User: The target is 8-oxo-dGTP diphosphatase from Bacteroidota.

Target sequence: MKNAIKVACAIIAIDHKFLVVQRSESMNLPLKWEFPGGKIELNETEEECVLREIEEELNIEVTLVKRLTSSFFEYPNIAIELIPFLANYEKGEIKLKEHKQYILLNKKELIRLDWADADLPIVKELQEL

Starting nanobody: QLQLVESGGGLVQPGGSLRLSCEASGFTFSRSYMGWYRQAPGKQRELVAFILSGGGTYYADSVKGRFTISRDNAKNTVYLQMNSLRPEDTAIYYCAKERSGRSSGFDADAQYWGKGTPVTVSS

Predicted complex (target, then binder):
């Protein structure tokens, strides 16, 4: 736990559904589903990171609504802290940079996806909101 | 065309130092995350260190405090300064271009690999 990577992600609401993305076959954790986001840069806030990453990965703009509870996950040599933000879609055409596909799902349907381990606690918290 | 060319490996005594370099081409280096991995004989390739485009660094526990990753965007080069080398650091060291986004530099998130540069630490 000495060397945790901080990763911010967005739970993006569009027309009462949530945007989720699928990892490609060539990625670590292939074909798992995740909320889009990325690693926090030096001298970057959590909020700045998620806005930057969503524009980079999806080509869209969002506004942040609320930070949810961090999810912690340990790999053998390094740990991650996944920091989720509830967000609203504002504009732009969705264009995936590296993910295989995206889907828009109702809140109740989210639990059916094969989530990356770090994302599952976030999905469960979202179900209770 | 994407290329990653490592150099600086060699034979060194325990307690010695080496500096590895990796010159990159064929992509926008200044916006990319870069990593160093190593593979010892009979073992799986493992993460050593990675560096974000903005300069944030992360290290495997086994090398933290001894190794330093850095980058020079003007030269499209990433470095690994290896100090206080131990026999267990013996491996082929690979430069890698990391995937952006949520993927950590943790095992197998590298997008492209160099050919590697061998490092041997023995007395």
């Amino acid at each position: 736990m000495k060397n945790a990577i901080k990763v911010a992600c967005a739970i993006i609401a569009i027309d009462h559904k949530f945007l989720v993305v699928q990892r490609s076959e060539s990625m670590n954790l292939p074909l798992k589903w995740e909320f889009p986001g990325g690693k926090i840069e030096l001298n970057e806030t959590e909020e700045e990171c998620v806005l930057r990453e969503i524009e980079e990965e999806l080509n869209i703009e969002v506004t942040l609504v609320k930070r949810l509870t961090s999810s912690f996950f340990e790999y053998p040599n390094i740990a991650i802290e996944l920091i989720p933000f509830l967000a609203n879609y504002e504009k732009g055409e969705i264009k995936l940079k590296e993910h295989k596909q995206y889907i828009l799902l109702n809140k109740k349907e989210l639990i059916r996806l094969d989530w990356a381990d770090a994302d599952l606690p976030i999905v469960k918290e979202l179900q209770e909101l | 065309q994407l290329q990653l060319v490592e150099s600086g490996g060699g034979l060194v005594q325990p307690g010695g130092s080496l500096r590895l370099s990796c010159e990159a081409s064929g992509f926008t280096f200044s916006r990319s995350y870069m990593g160093w991995y190593r593979q010892a004989p009979g073992k799986q390739r493992e993460l050593v260190a990675f560096i974000l485009s903005g300069g944030g660094t992360y290290y495997a526990d086994s090398v933290k405090g001894r190794f330093t990753i850095s980058r020079d965007n003007a030269k499209n080069t990433v470095y690994l300064q290896m100090n206080s080398l131990r026999p267990e650091d013996t491996a082929i060291y690979y430069c890698a271009k990391e995937r952006s986004g949520r993927s950590s530099g943790f095992d197998a998130d590298a997008q492209y690999w160099g050919k590697g540069t061998p490092v041997t630490v023995s007395s």

Every structure and effect here comes from computational prediction, not measurement.

The first design is S104G, numbering sequentially along each chain. In the binder's CDR3, S104 only grazes target I5, K39 and I80. I claim the mutation improves predicted binding. Agree or disagree?

Expert: Disagree; it is about equal. G104 has no lasting target contact, so the serine probably contributes little. The starting design remains the running best.

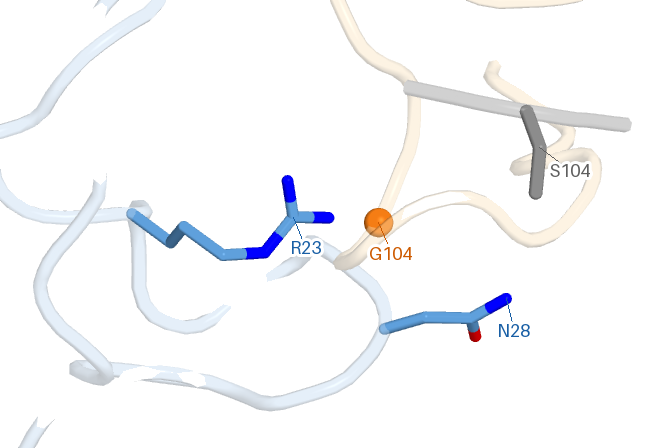
S104G near target R23 and N28, with the old binder overlaid on the new pose, the old side chain gray, the new residue orange and the target blue. Dashes in these pictures mark polar contacts in a single prediction; the text counts only contacts that most of the models share.

User: Y33 in CDR1 hydrogen-bonds to target E53. Does predicted binding go down after Y33R?

Expert: Yes, it goes down. R33 forms salt bridges with target E41 and E53 but sits near target R52, and binder G101 loses its backbone bond to target K39. Repulsion and that loss may outweigh the new bridges.

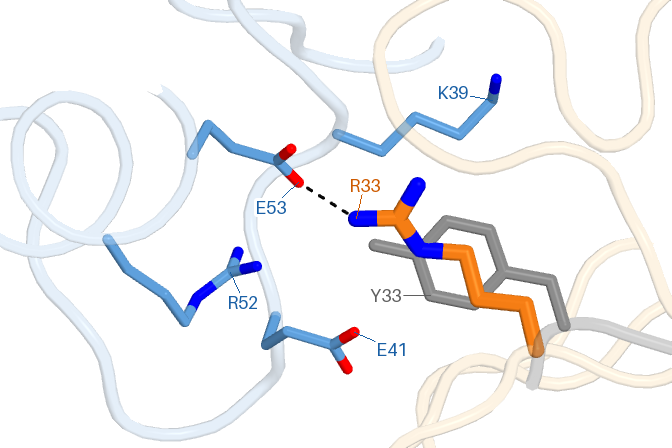
Y33R with target K39, E41, R52 and E53.

User: G54 in CDR2 hydrogen-bonds through its backbone to target E41. Is predicted binding better after G54R, or not?

Expert: Better, yes, so G54R is carried forward. R54 keeps the bond and also rests against target E41. The added contact with an acidic residue apparently outweighs having target R52 nearby.

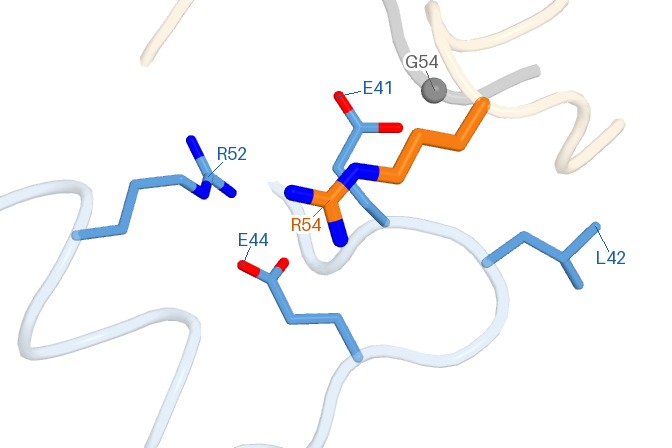
G54R with target E41, L42, E44 and R52.

User: In CDR2, F50 lies against target I5 and K39, and R54 against E41; A108 in CDR3 skims target N28. My claim is that F50Y+R54H+A108S beats the running best. Agree?

Expert: Disagree; predicted binding is far worse. The new residues keep much the same contacts, but binder Y33 loses its packing against target K39 and bond to E41, and binder G101 its bond to K39. Those indirect losses may explain the drop, though no single mutation can be blamed.

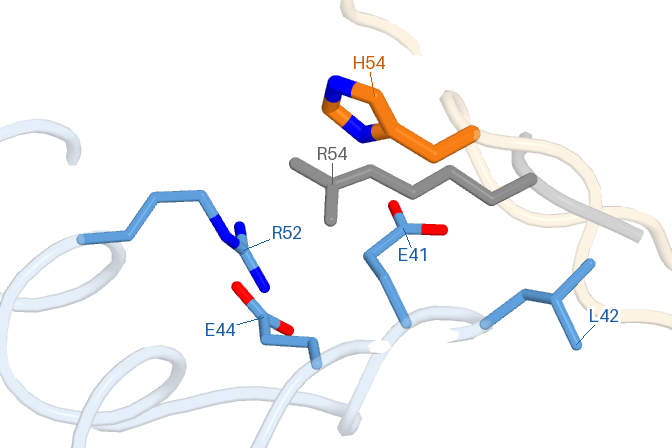
R54H with target E41, L42, E44 and R52.

User: G56 in CDR2 lightly touches target L42. In CDR3, S104 now grazes target R23 and N28, and F106 leans on target Y75. Does G56R+S104D+F106G lower predicted binding?

Expert: No, it rises instead, and all three are kept. R56 hydrogen-bonds to the backbone of target I40 and E41 and lies against L42. D104 meets target L29, though near acidic E34 and D119, while G106 makes little contact. Binder Y58 gains a bond to target K6's backbone, and binder R99 a salt bridge with target E98. The new bonds plausibly drive this shared gain.

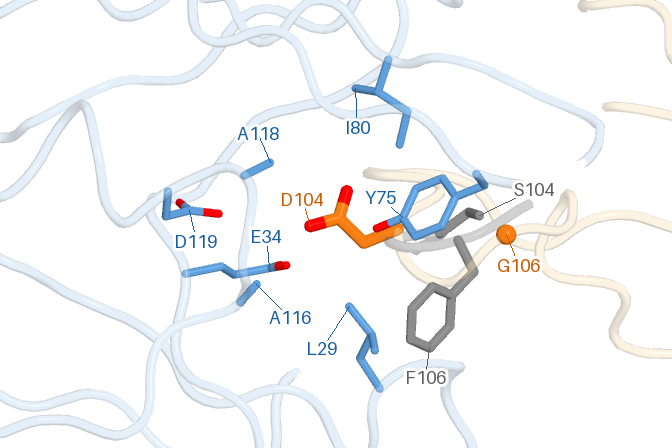
S104D+F106G with target L29, E34, Y75, I80 and D119.

User: Binder Y33 now contacts target K39 and E41. R102 in CDR3 nestles among target V7, G37 and L82, forms salt bridges with E34 and D119, and bonds to F35's backbone. Is binding better after Y33R+R102M, or not?

Expert: No, it is predicted to be far worse. R33 again pairs with target E41 and E53 near R52. M102 lies against target R23 and M27, abandoning the acidic pocket. Losing those salt bridges is probably costly, although Y33R also hurts alone.

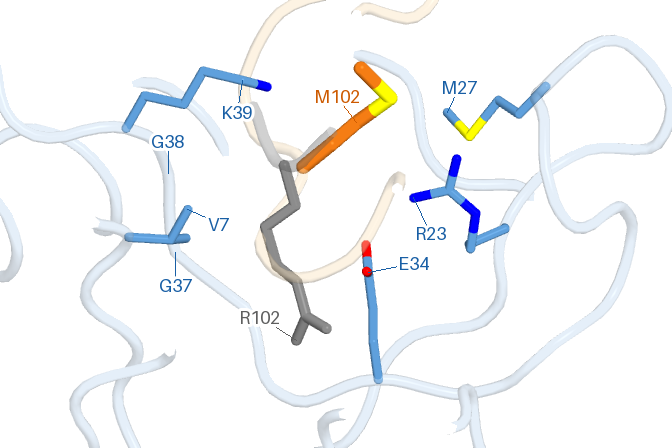
R102M with target V7, R23, M27, E34 and G37.

User: Binder R56 bonds to the backbone of target I40 and E41. In CDR3, G101 bonds to target K39 and D104 touches target L29. I say R56N+G101A+D104A improves on the running best. Agree or disagree?

Expert: Disagree; modelled binding is worse. N56 bonds to the target backbone at I40 and L42, A101 switches to target E98, and A104's backbone bonds to target Y75. Binder Y58 and R99 lose their links to target K6 and E98, which may contribute.

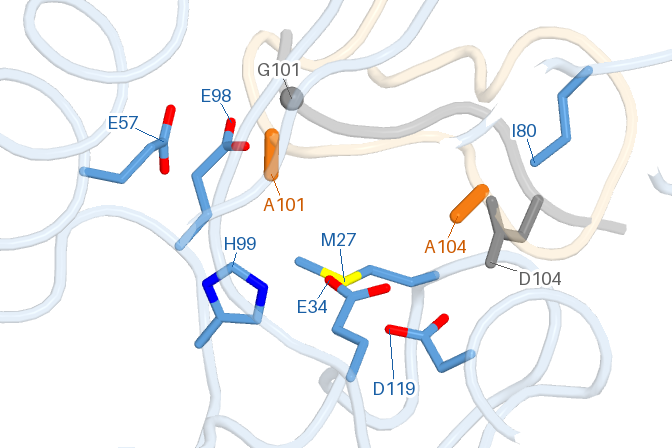
G101A+D104A with target M27, E34, I80, E98 and D119.

User: T57 in CDR2 has no stable target contact, and S103 in CDR3 hydrogen-bonds to target K39. Does predicted binding fall with T57V+S103A?

Expert: No, it goes up, and both join the running best. V57 still makes no steady contact, while A103 settles against target I5 and K39. Backbone bonds appear from binder L47 to target N77 and from binder D104 to target N28. A small nonpolar group may suit the surface by target I5, but an indirect contribution from V57 remains possible.

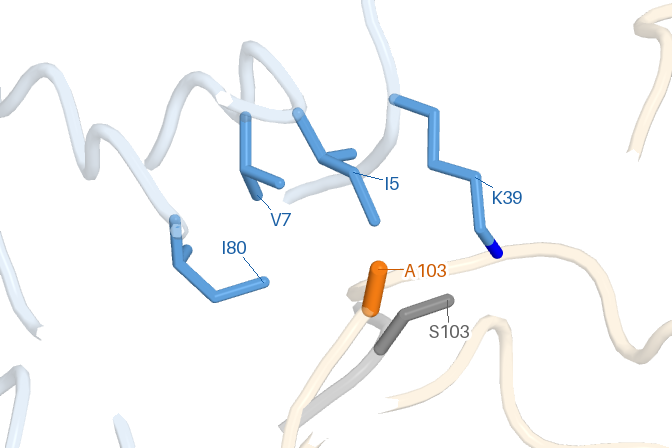
S103A with target I5, V7, K39 and I80.

User: Binder Y33 rests against target K39 and E41 and hydrogen-bonds to E41. Is predicted binding better after Y33D, or not?

Expert: Not better; about unchanged, so Y33 stays. D33 forms a salt bridge with target K39 but lies close to negative E41. On this patch of mixed charge, attraction and repulsion may roughly cancel.

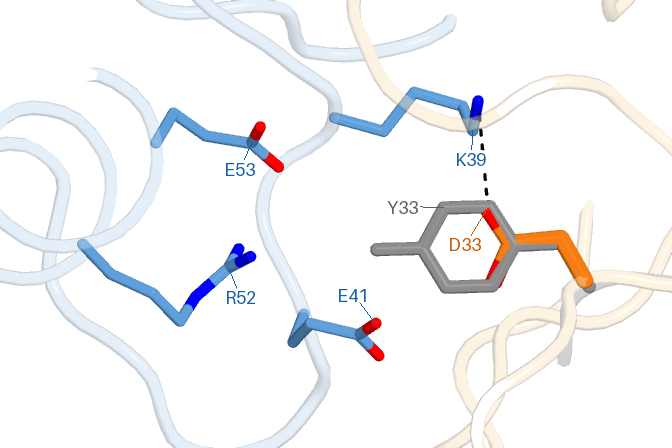
Y33D with target K39, E41, R52 and E53.

User: Y58 in CDR2 covers target A4 and I5 and bonds to K6's backbone. D109 in CDR3 forms a salt bridge with target R23 and contacts M27 and N28. I claim Y58R+D109L binds better than the running best. Agree?

Expert: Disagree; the prediction is far worse. The binder cannot be placed reliably, so its new contacts are unknown. Removing an aromatic contact and a salt bridge together could explain this, but their shares cannot be separated.

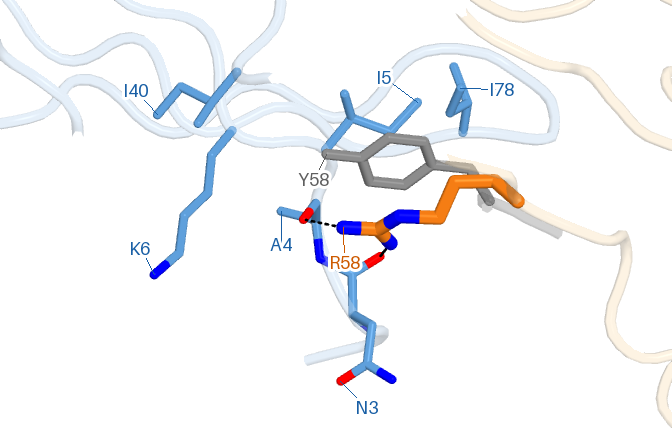
Y58R with target N3, A4, I5 and K6.

User: Binder V57 has no steady contact, A103 sits against target I5 and K39, and G105 in CDR3 bonds through its backbone to target Y75. Does V57T+A103S+G105S reduce predicted binding?

Expert: Yes, it does. T57 makes no lasting contact, and both serines merely brush the target. Binder L47, R99 and D104 also lose backbone bonds to it. The likeliest reading is that the larger, polar residues seat CDR3 less snugly.

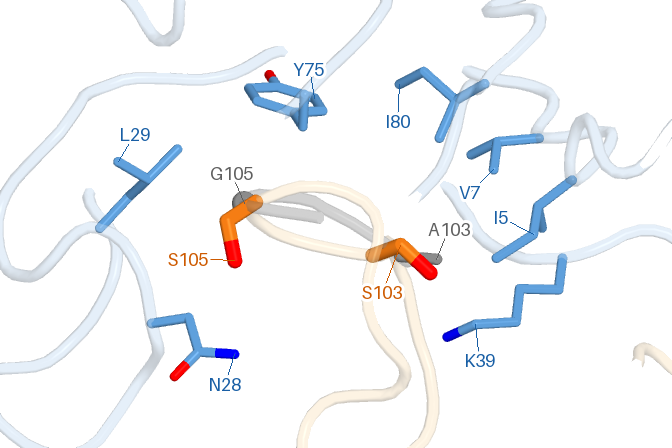
A103S+G105S with target I5, N28, L29, K39 and Y75.

User: Binder R102 pairs with target E34 and D119, while G106 hardly reaches target Y75 and I78. Is binding better with R102I+G106F, or not?

Expert: No, it is expected to be far worse. I102 lies against target M27, and F106 against target N28, L29 and Y75. Binder R99 and G101 lose their backbone bonds to target K39. As with methionine, a neutral residue at 102 seems unable to serve the acidic pocket, though neither replacement is tested alone.

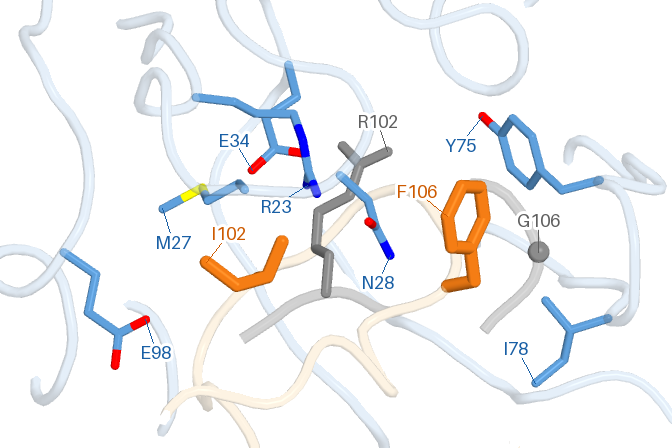
R102I+G106F with target R23, M27, N28, E34 and Y75.

User: A108 in CDR3 only brushes target K39. My claim is that A108G outdoes the running best. Agree or disagree?

Expert: Agree, it is predicted to bind better, and it is kept. G108's backbone hydrogen-bonds to target K39, and binder R102 gains a backbone bond to target G37. Dropping the methyl group probably lets the loop bend or approach more closely.

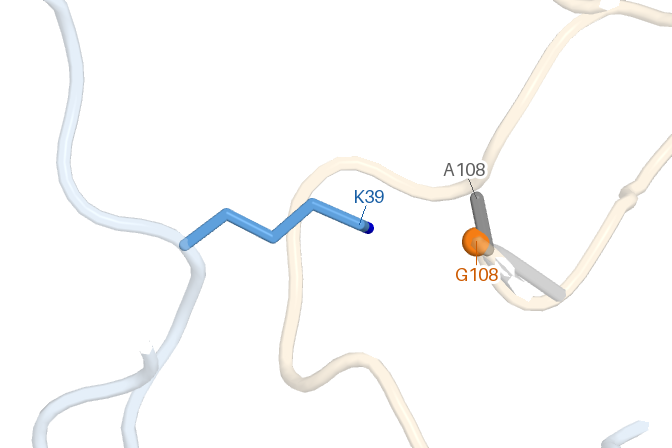
A108G with target K39.

User: Binder D104 hydrogen-bonds to target Y75 and, through its backbone, N28; it also touches target L29 and I80, near D119. Does predicted binding drop after D104L?

Expert: Yes, it drops. L104 lies against target I5 and I80 but makes neither bond, and binder D107 loses its bond to target N28. These polar links appear to be worth more than hydrophobic packing or relief from like charge.

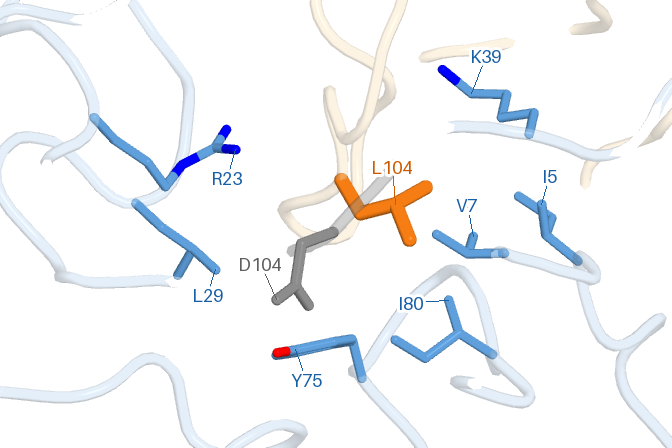
D104L with target I5, L29, Y75 and I80.

User: Binder R56 bonds to target I40's backbone and leans on L42, while G106 skims target Y75 and I78. Is predicted binding better after R56S+G106F, or not?

Expert: No, far worse. S56 bonds to target L42's backbone, and F106 meets target P76 and N77. Binder Y58 loses target A4 and K6, and binder L47 loses target I78. Shortening one side chain while enlarging the other may unseat this edge of the interface.

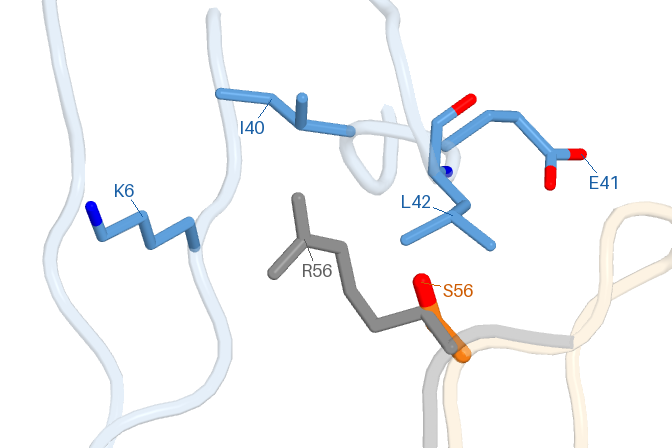
R56S with target K6, I40, E41 and L42.

User: Binder R56 holds target I40 and L42, and the backbones of G101 and G105 bond to target K39 and Y75, respectively. I say R56N+G101A+G105S beats the running best. Agree?

Expert: Disagree; computed binding is far worse. N56 contacts target E41 and L42, A101 bonds to target K39 and E98, and S105 trades target Y75 for N28. Binder Y58 again loses target A4 and K6. Losing arginine's reach and glycine's flexibility could both matter.

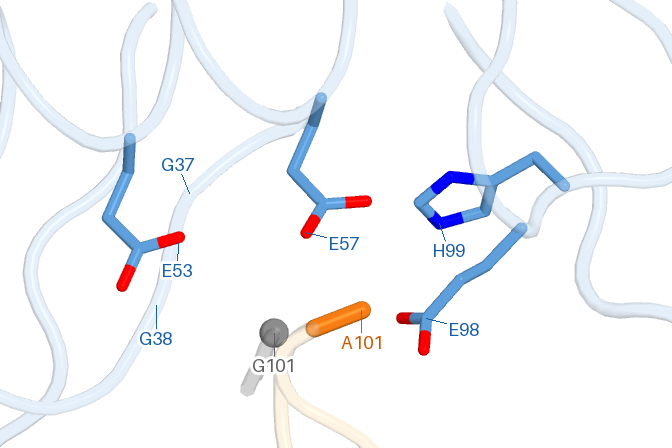
G101A with target G37, G38, E53, E57 and E98.

User: Binder R56 hydrogen-bonds to target I40's backbone while resting on L42. Does predicted binding go down with R56F alone?

Expert: Yes, it goes down. F56 contacts target I5 and L42, but its ring cannot donate that hydrogen bond. Binder Y58 loses its bond to target K6, as in every design replacing R56, which suggests the arginine also helps position its neighbour.

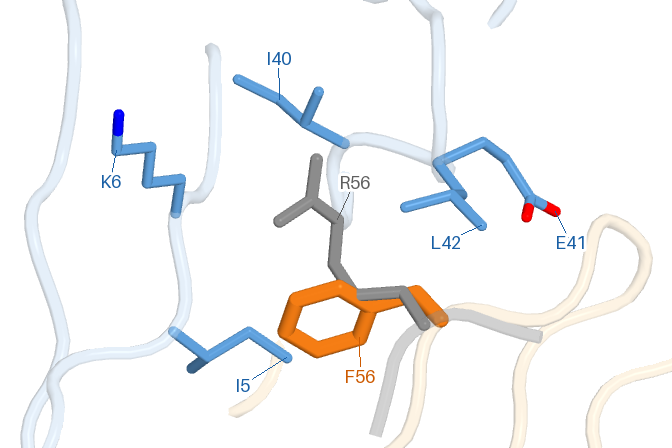
R56F with target I5, K6, I40, E41 and L42.

User: Binder Y58 contacts target A4, I5 and K6. In CDR3, G105 bonds to target Y75 and D107 to target N28. Is binding better after Y58I+G105M+D107N, or not?

Expert: No, it is predicted to be far worse. I58 retains only target I5, M105 lies against target L29, Y75 and I80, and N107 bonds to target N77. Binder framework residues A60 and D61 lose contacts with N77. The added packing seemingly cannot repay the lost bonds, though no mutation is isolated.

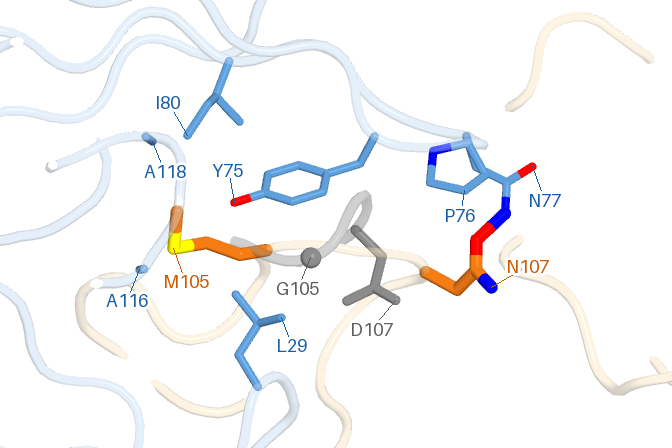
G105M+D107N with target L29, Y75, N77 and I80.

User: Which design is best overall, and what does this target want from a binder?

Expert: The best carries G54R+G56R+T57V+S103A+S104D+F106G+A108G. It is predicted to bind far better than the start, with a confidently modelled interface.

Its sequence is: QLQLVESGGGLVQPGGSLRLSCEASGFTFSRSYMGWYRQAPGKQRELVAFILSRGRVYYADSVKGRFTISRDNAKNTVYLQMNSLRPEDTAIYYCAKERSGRADGGDGDAQYWGKGTPVTVSS

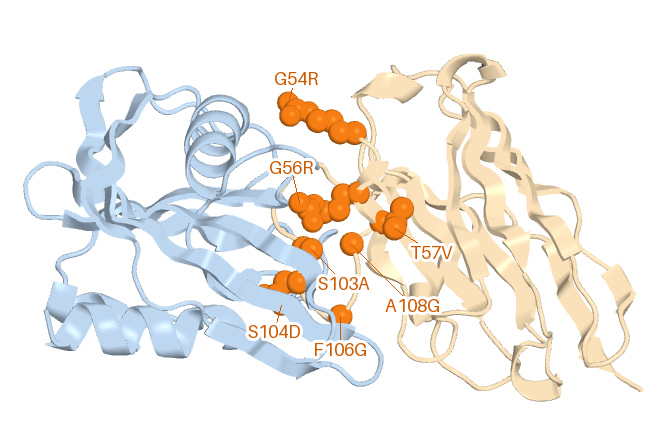
The whole final complex, with the target pale blue, the binder pale orange and side chains that differ from the start as orange spheres.

In CDR3, the predictions favor arginine at 102, reaching target E34 and D119, with small residues around it: alanine at 103 and glycine at 101, 105, 106 and 108. These appear to let the loop's backbone bond to target K39 and Y75, although among them only G108 is tested alone. Aspartate is preferred to leucine at 104, and the best design retains D109's salt bridge with target R23.

In CDR2, they favor arginines at 54 and 56 along target I40 to L42, with aromatic F50 and Y58 retained over target I5 and Y58 bonded to the backbone of target K6. CDR1 position 33 accepts tyrosine or aspartate.

They disfavor arginine at 33 and hydrophobic replacements for the hydrogen-bonding residues at 56 and 104. On the less certain evidence of combined mutations, they also argue against neutralizing R102, replacing Y58 or adding bulk to the small CDR3 residues.